# Side-chain swaps in a nanobody against an ArsR family regulator

The target was an ArsR family transcriptional regulator from Halobacteria, and the sequence used may represent one domain of the protein. The site in question spanned a helical surface, neighbouring strands and a loop.

Target sequence: MSEETDLSTVLAVLDDEYAREILTNTSIEPMSASTLSERCDASLPTIYRRLDRLEECHLVTEETELAPDGNHFSVYSANLDRLELSLEDGSFALELTYRDEDVADKFTRLWEGMR

Starting nanobody (VHH): QVQLQESGGGLVQPGGSLRLSCAASGFDFEDYPMSWVRQAPGEGREWVSRIRMFGGKTYYADSVKGRFTIARDNVKNTLYLLMDSLKSDDTAVYYCARENVDSEYIYSYDYWGQGTQVTVSS

All structures and binding effects here were computed rather than measured, so they could be mistaken. Residues are numbered sequentially along each chain, without an antibody numbering scheme. Each variant was built on and compared with the baseline, meaning the best design up to that point.

## Y59→V

This swap replaced a tyrosine in the binder's CDR2 loop with a smaller, branched valine. The starting design had no reliable placement on the target, so the tyrosine's partners were unknown. With Y59→V introduced, binding was predicted to stay about the same.

The variant could not be placed reliably either, leaving no contacts to interpret. The starting design remained the baseline.

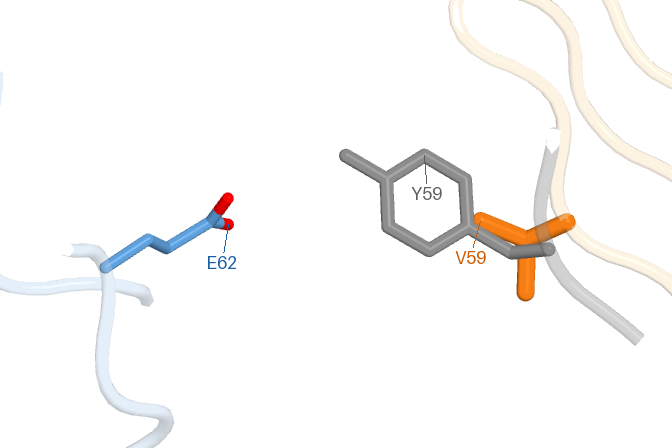
Y59→V near target E62, with the old side chain in gray, the new one in orange and the target in blue. Each close-up shows one of several predicted models, with close polar atoms joined by dashes; the text counts only contacts that most of the models share.

## D31→Y/E104→Y

Two acidic binder residues, D31 in CDR1 and E104 in CDR3, became tyrosines. Neither had assignable contacts. Under this variant, the modelled interaction was disfavoured.

The binding geometry stayed uncertain, and the loss could not be traced to either swap alone. Both were dropped.

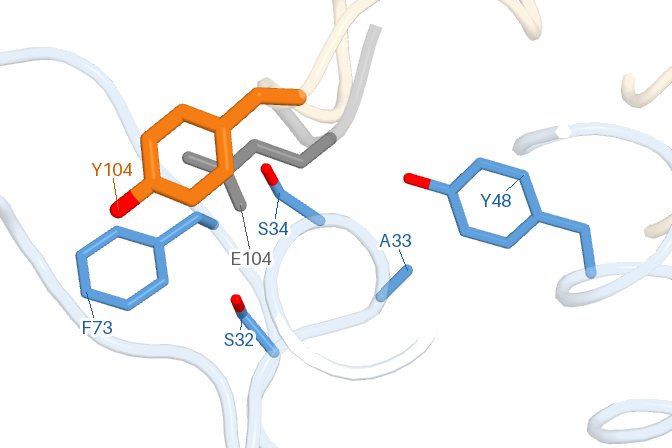
E104→Y with target S32, A33, S34, Y48 and F73.

## E104→P

The same CDR3 glutamate, still without known partners, became proline. The predicted interaction gained strength over the baseline.

The binder now took up a defined position, with P104 grazing target S34, L44, Y48, F73 and S74. Such light contact seemed unlikely to account for the gain. Proline restricts the backbone and may have steadied the loop, while removing a charge near an acidic target may also have helped. This variant became the baseline.

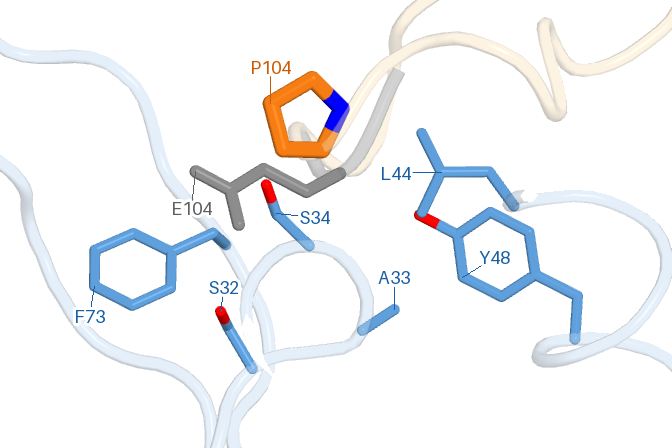
E104→P with target S34, L44, Y48 and F73.

## Y105→G

Binder Y105 in CDR3 hydrogen-bonded to target D69 and lay against N71, H72 and F73. With glycine in its place, binding was expected to be far poorer.

The complex lost its defined arrangement. Glycine removes both the ring and the hydroxyl and loosens the backbone, so the swap probably cost packing as well as loop shape. Tyrosine stayed.

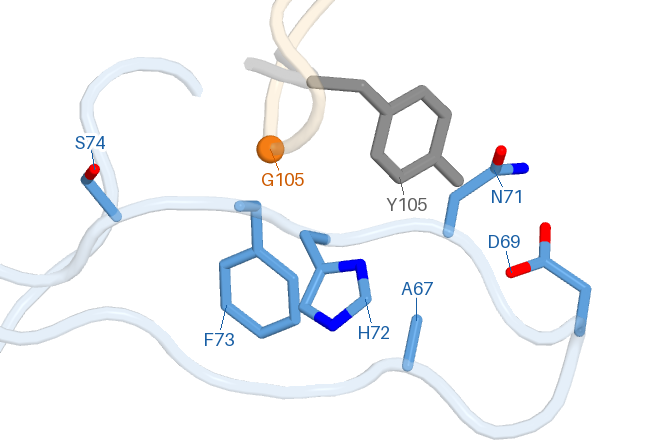
Y105→G laid onto the earlier design's pose, with target D69, N71, H72 and F73.

## D102→I

Binder D102, also in CDR3, made only glancing contact with target L44 and P45. When isoleucine was introduced, binding was predicted to weaken.

No dependable pose emerged. A greasy side chain might seem suited to leucine and proline neighbours, so the contacts did not explain this loss. The swap was discarded.

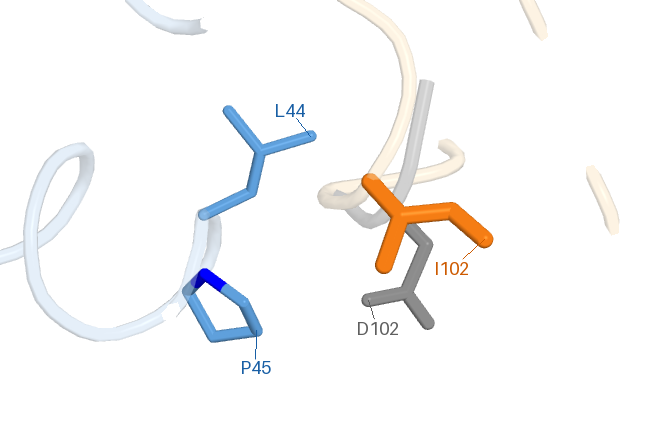
D102→I laid onto the earlier design's pose, beside target L44 and P45.

## R52→K

Binder R52 in CDR2 rested against target D52 and formed a salt bridge with it. Under the lysine variant, the computed interaction was favoured.

K52 formed salt bridges with target E55 and E62 instead. Since the charge was unchanged, the likely difference was geometry: lysine's compact tip may have fitted between the glutamates better than arginine's broad, flat one. The swap joined P104 in the baseline.

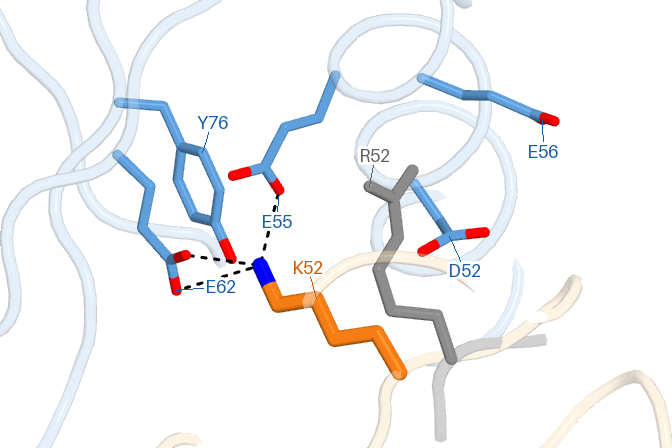
R52→K with target D52, E55, E56, E62 and Y76.

## P104→E

Binder P104, which brushed target S34, L44, Y48 and F73, was changed back to glutamate. The modelled interaction lost strength against the baseline.

E104 hydrogen-bonded to target S32 and pressed against S34, and binder I106 reached target F73. However, binder Y59 lost its hydrogen bond to target E62, and Y105 its packing against target H72. Proline's value thus seemed to lie in how it positioned other residues, and it was kept.

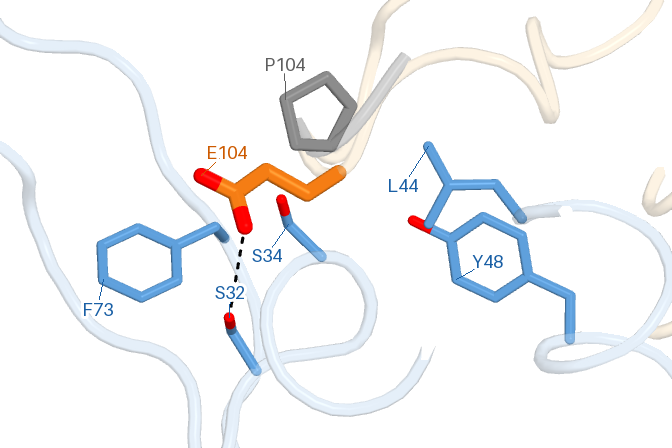
P104→E with target S32, S34, L44, Y48 and F73.

## M53→N/I106→T

Both swaps made hydrophobic binder residues polar. M53 in CDR2 lay across target Y48, R49 and D52, while I106 in CDR3 leaned on target H72 and shared a backbone hydrogen bond with it. With both changes made, binding was expected to be poorer.

N53 kept only target D52, and binder F54 parted from target R53. T106 retained the backbone bond, added a hydrogen bond to the H72 backbone and met target F73, while binder K57 gained a salt bridge to target E62. These additions apparently did not repay the lost packing, and neither swap was kept.

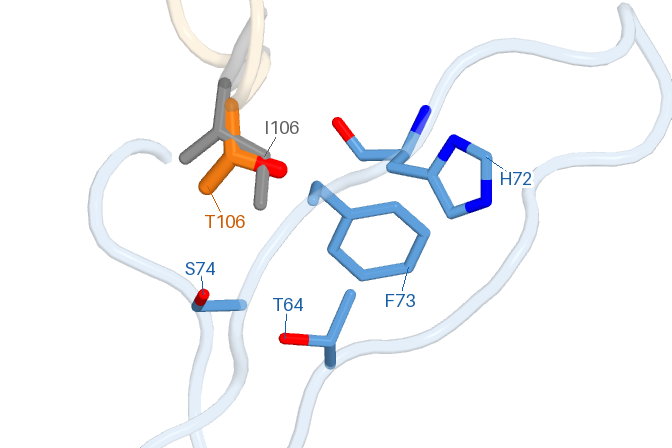
I106→T with target T64, H72, F73 and S74.

## M53→N

Here the binder's methionine, in contact with target Y48, R49 and D52, was swapped on its own. With asparagine introduced, predicted binding weakened sharply.

Again N53 reached only target D52, and binder F54 lost target R53. The short amide probably could not cover the surface that methionine had. The milder loss in the preceding pair suggested that T106 had partly compensated in that setting. The baseline was unchanged.

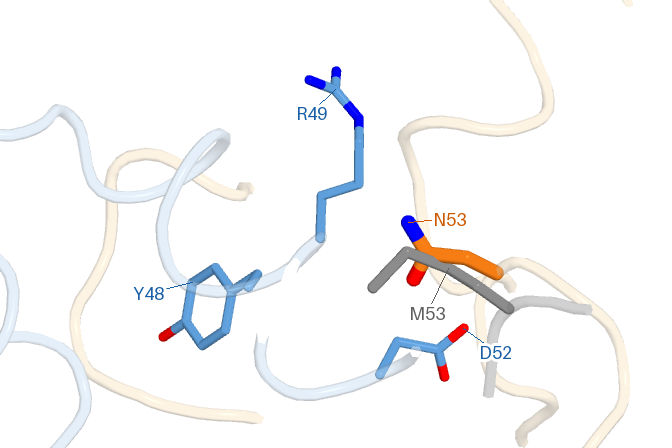
M53→N with target Y48, R49 and D52.

## K52→D

Binder K52, salt-bridged to target E55 and E62, became aspartate. Under this variant, the modelled interaction was strongly disfavoured.

The binder no longer had a trustworthy placement. Reversing the charge beside the target's glutamates probably turned attraction into repulsion, so lysine stayed.

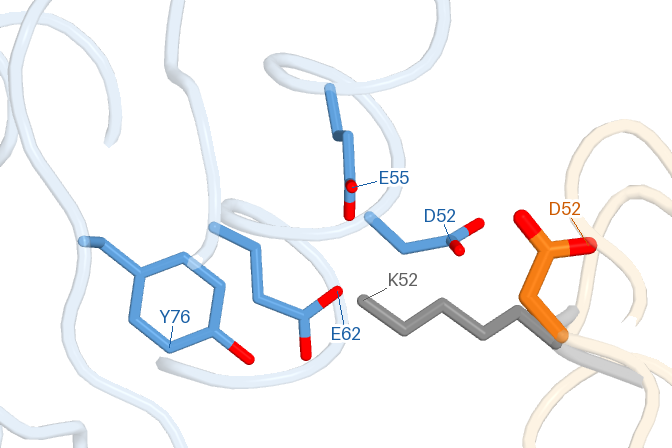
K52→D laid onto the earlier design's pose, with target D52, E55, E62 and Y76.

## G55→S/D102→E

Binder G55 in CDR2, which had no consistent partner, became serine. D102, at the edge of target L44 and P45, became the longer glutamate. The predicted interaction gained a great deal of strength over the baseline.

S55 hydrogen-bonded to target D52 through both backbone and side chain and nestled against E55 and E56, while E102 settled onto target P45. Elsewhere, binder F54 met target R49, K57 formed a salt bridge with target E62, and V101 met target Y48, although binder M53 let go of Y48 and R49.

A small hydroxyl donor suits a carboxylate, and glutamate's extra methylene offers more reach. Either could have contributed, and their shares were not separated. Both entered the baseline.

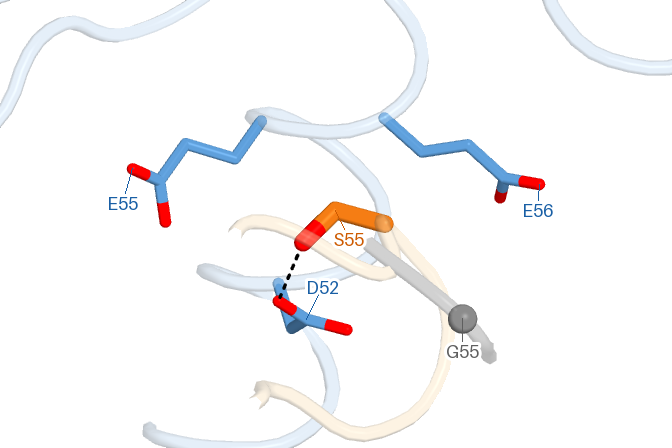
G55→S with target D52, E55 and E56, the old binder laid onto the new pose.

## S55→G/Y105→G

Binder S55 engaged target D52, E55 and E56, and binder Y105 rested on target N71 and H72. With both turned into glycine, binding was expected to be much poorer.

The complex could not be placed with confidence, plausibly because CDR2 and CDR3 each lost a foothold. Y105→G had already been very costly alone, so this pair said little about serine's own contribution. Both swaps were rejected.

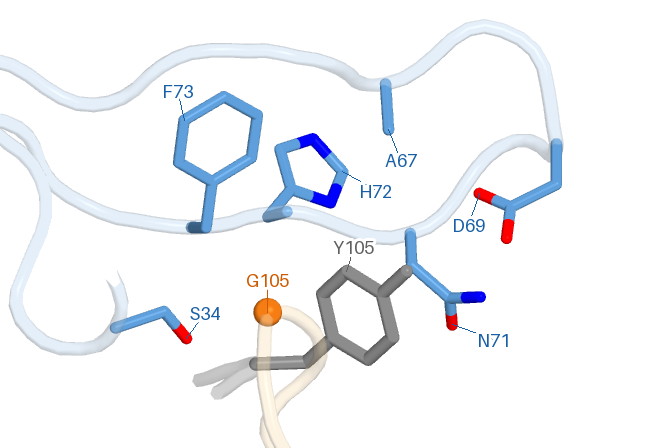
Y105→G laid onto the earlier design's pose, with target S34, D69, N71, H72 and F73.

## M53→N alongside S55 and E102

In this baseline, binder M53 lay against target D52 alone. When asparagine was introduced, binding was predicted to weaken.

N53 only skimmed target D52. The backbone of binder P104 gained a hydrogen bond to target Y48, but binder K52 and V101 lost their packing against target D52 and Y48, respectively. The penalty was milder than for the earlier single swap, perhaps because methionine had less contact to lose. It still seemed to support its neighbours and was retained.

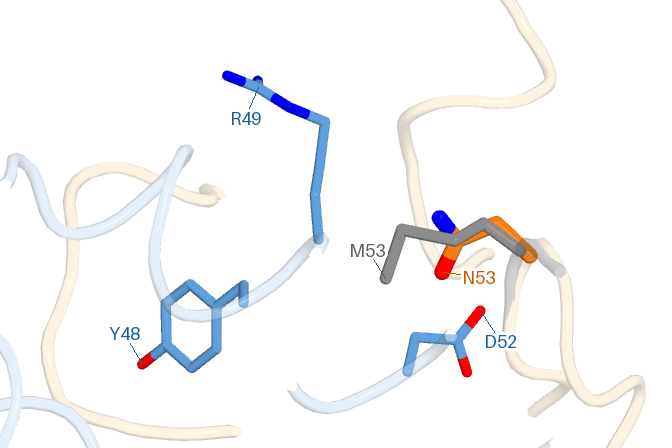
M53→N beside target Y48, R49 and D52.

## K52→E/P104→N

Binder K52 touched target D52 and paired with E55 and E62, while binder P104 lightly met target S34, L44, Y48 and F73. Under the variant carrying glutamate and asparagine in their places, the computed interaction was heavily disfavoured.

No reliable arrangement remained. Charge repulsion would fit the earlier K52→D result, although losing proline's stiffness could have added to the damage. The baseline stood.

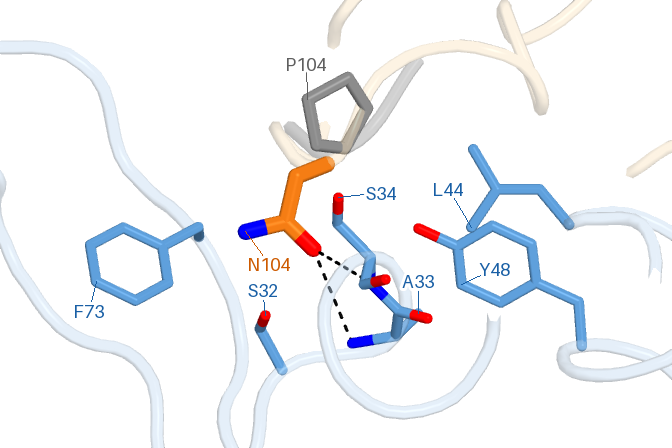
P104→N with target S34, L44, Y48 and F73.

## Y105→E

The binder tyrosine lying against target N71 and H72 became glutamate. The modelled interaction lost much of its strength against the baseline.

E105 made only faint contact with those residues. Together with the glycine result, this suggested that the position needed a broad ring to pack with. A negative charge near target D69 may have hurt too. Y105 was kept.

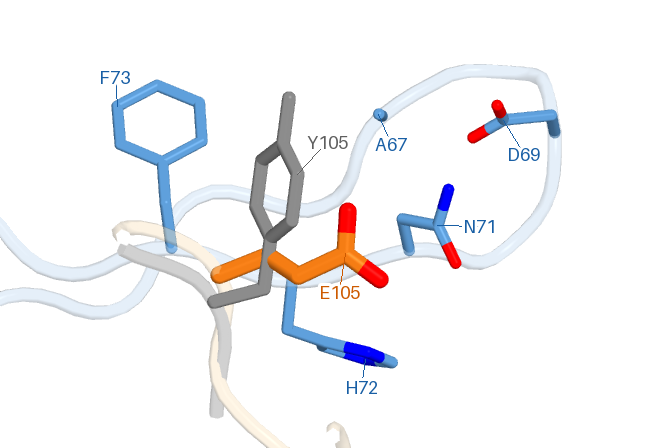
Y105→E with target A67, D69, N71, H72 and F73.

## I106→R/Y107→G

Binder I106 and Y107 in CDR3 both leaned on target H72, with I106 also bonded to it backbone to backbone. With arginine and glycine in their places, binding was expected to be poorer.

R106 preserved the H72 contacts and added packing and a hydrogen bond with target Y48, and binder Y105 picked up target F73. G107, however, merely grazed target G70. In CDR2, K52 lost its packing against target D52, and F54 against target R49 and D52. The missing ring and looser CDR2 fit may have outweighed the gains, and neither swap was carried forward.

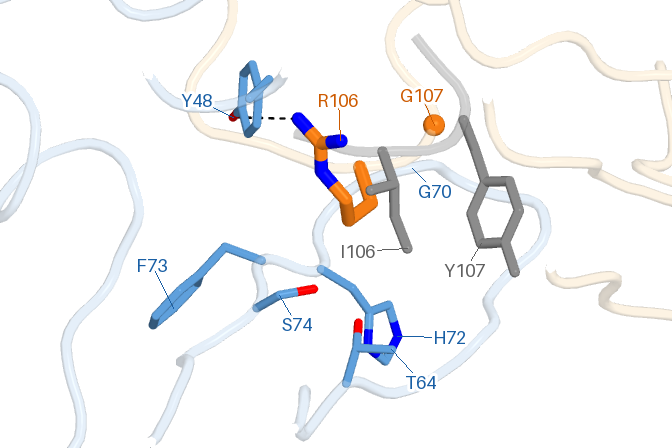
I106→R/Y107→G with target Y48, G70, H72 and F73.

## E102→R/S103→A

In CDR3, binder E102 sat against target P45, and the backbone of S103 hydrogen-bonded to target Y48. When arginine and alanine were introduced, predicted binding weakened greatly.

A103 kept the backbone bond, but R102 scarcely reached target L44 and P45. Binder K57 lost its salt bridge to target E62, and Y107 came away from target H72. Arginine's charge or bulk may have shifted the loop, though the loss of serine's hydroxyl could also have mattered. Both swaps were dropped.

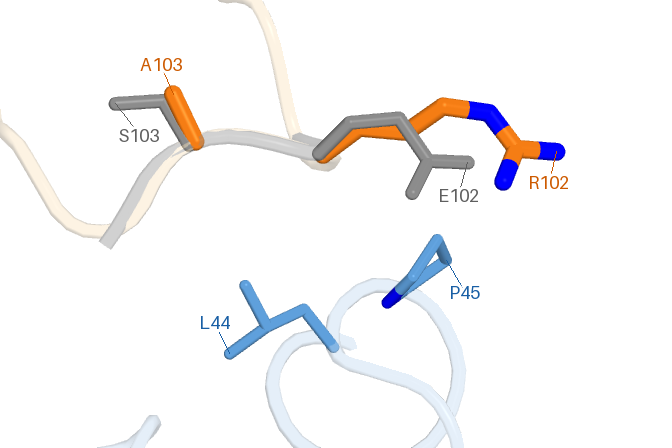
E102→R/S103→A with target L44 and P45.

## F54→D/P104→Y

Binder F54 in CDR2 covered target R49, D52 and R53, and its backbone hydrogen-bonded to D52. Binder P104 skimmed target S34, L44, Y48 and F73. Under the variant with aspartate and tyrosine at these positions, the modelled interaction was disfavoured.

D54 kept the backbone bond but brought its negative charge close to target D52 and E56. Y104 lay against target S34 and F73, and new backbone hydrogen bonds linked it to target Y48 and binder M53 to target D52. Binder K52 and Y105 lost packing against target D52 and H72, respectively. Repulsion and the missing phenyl ring were plausible causes, but so was the loss of proline. The baseline was retained.

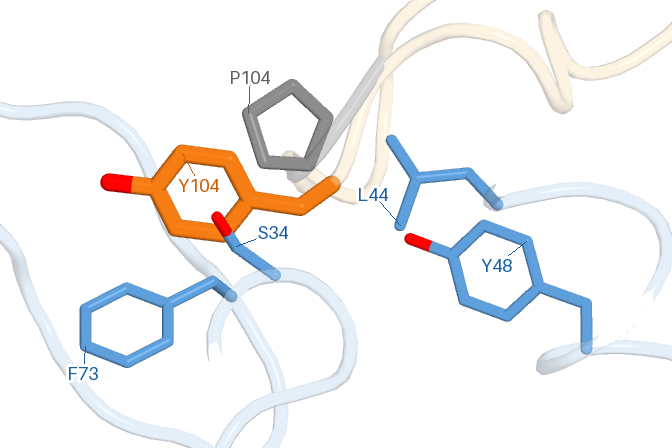
P104→Y with target S34, L44, Y48 and F73.

## The final design: R52→K/G55→S/D102→E/E104→P

The best design overall was the one produced by G55→S/D102→E, which also carried the earlier E104→P and R52→K. It was predicted to bind far better than the start, and its interface was modelled with confidence.

Final sequence: QVQLQESGGGLVQPGGSLRLSCAASGFDFEDYPMSWVRQAPGEGREWVSRIKMFSGKTYYADSVKGRFTIARDNVKNTLYLLMDSLKSDDTAVYYCARENVESPYIYSYDYWGQGTQVTVSS

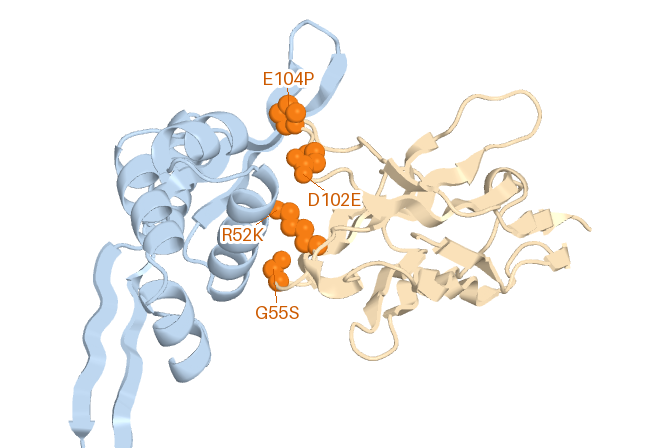
The whole final complex, with the target in pale blue, the binder in pale orange and the side chains that differ from the start as orange spheres.

## What this target wanted from a binder

Against the target's acidic patch of D52, E55, E56 and E62, the predictions favoured positive charges and hydrogen-bond donors in CDR2. Binder K52 and K57 supplied salt bridges, with lysine preferred to arginine at 52, while S55 and Y59 supplied hydroxyls. Larger hydrophobic side chains at 53 and 54 covered the helical surface, and D31 in CDR1 rested against target R49.

In CDR3, the predictions favoured proline at 104 and tyrosine at 105. Binder Y105, I106 and Y107 gathered around target H72, with I106 pairing backbone to backbone. V101, E102 and the S103 backbone engaged the area around target P45 and Y48. An acidic residue seemed to suit position 102, although glutamate was only introduced together with S55.

The predictions argued against acids at binder positions 52, 104 and 105, glycine at 105, asparagine at 53 and isoleucine at 102. Aspartate at 54, arginine at 102 and glycine at 107 were also suspect, but appeared only in paired swaps. More broadly, they favoured keeping both loops seated over adding local contacts at the expense of packing elsewhere.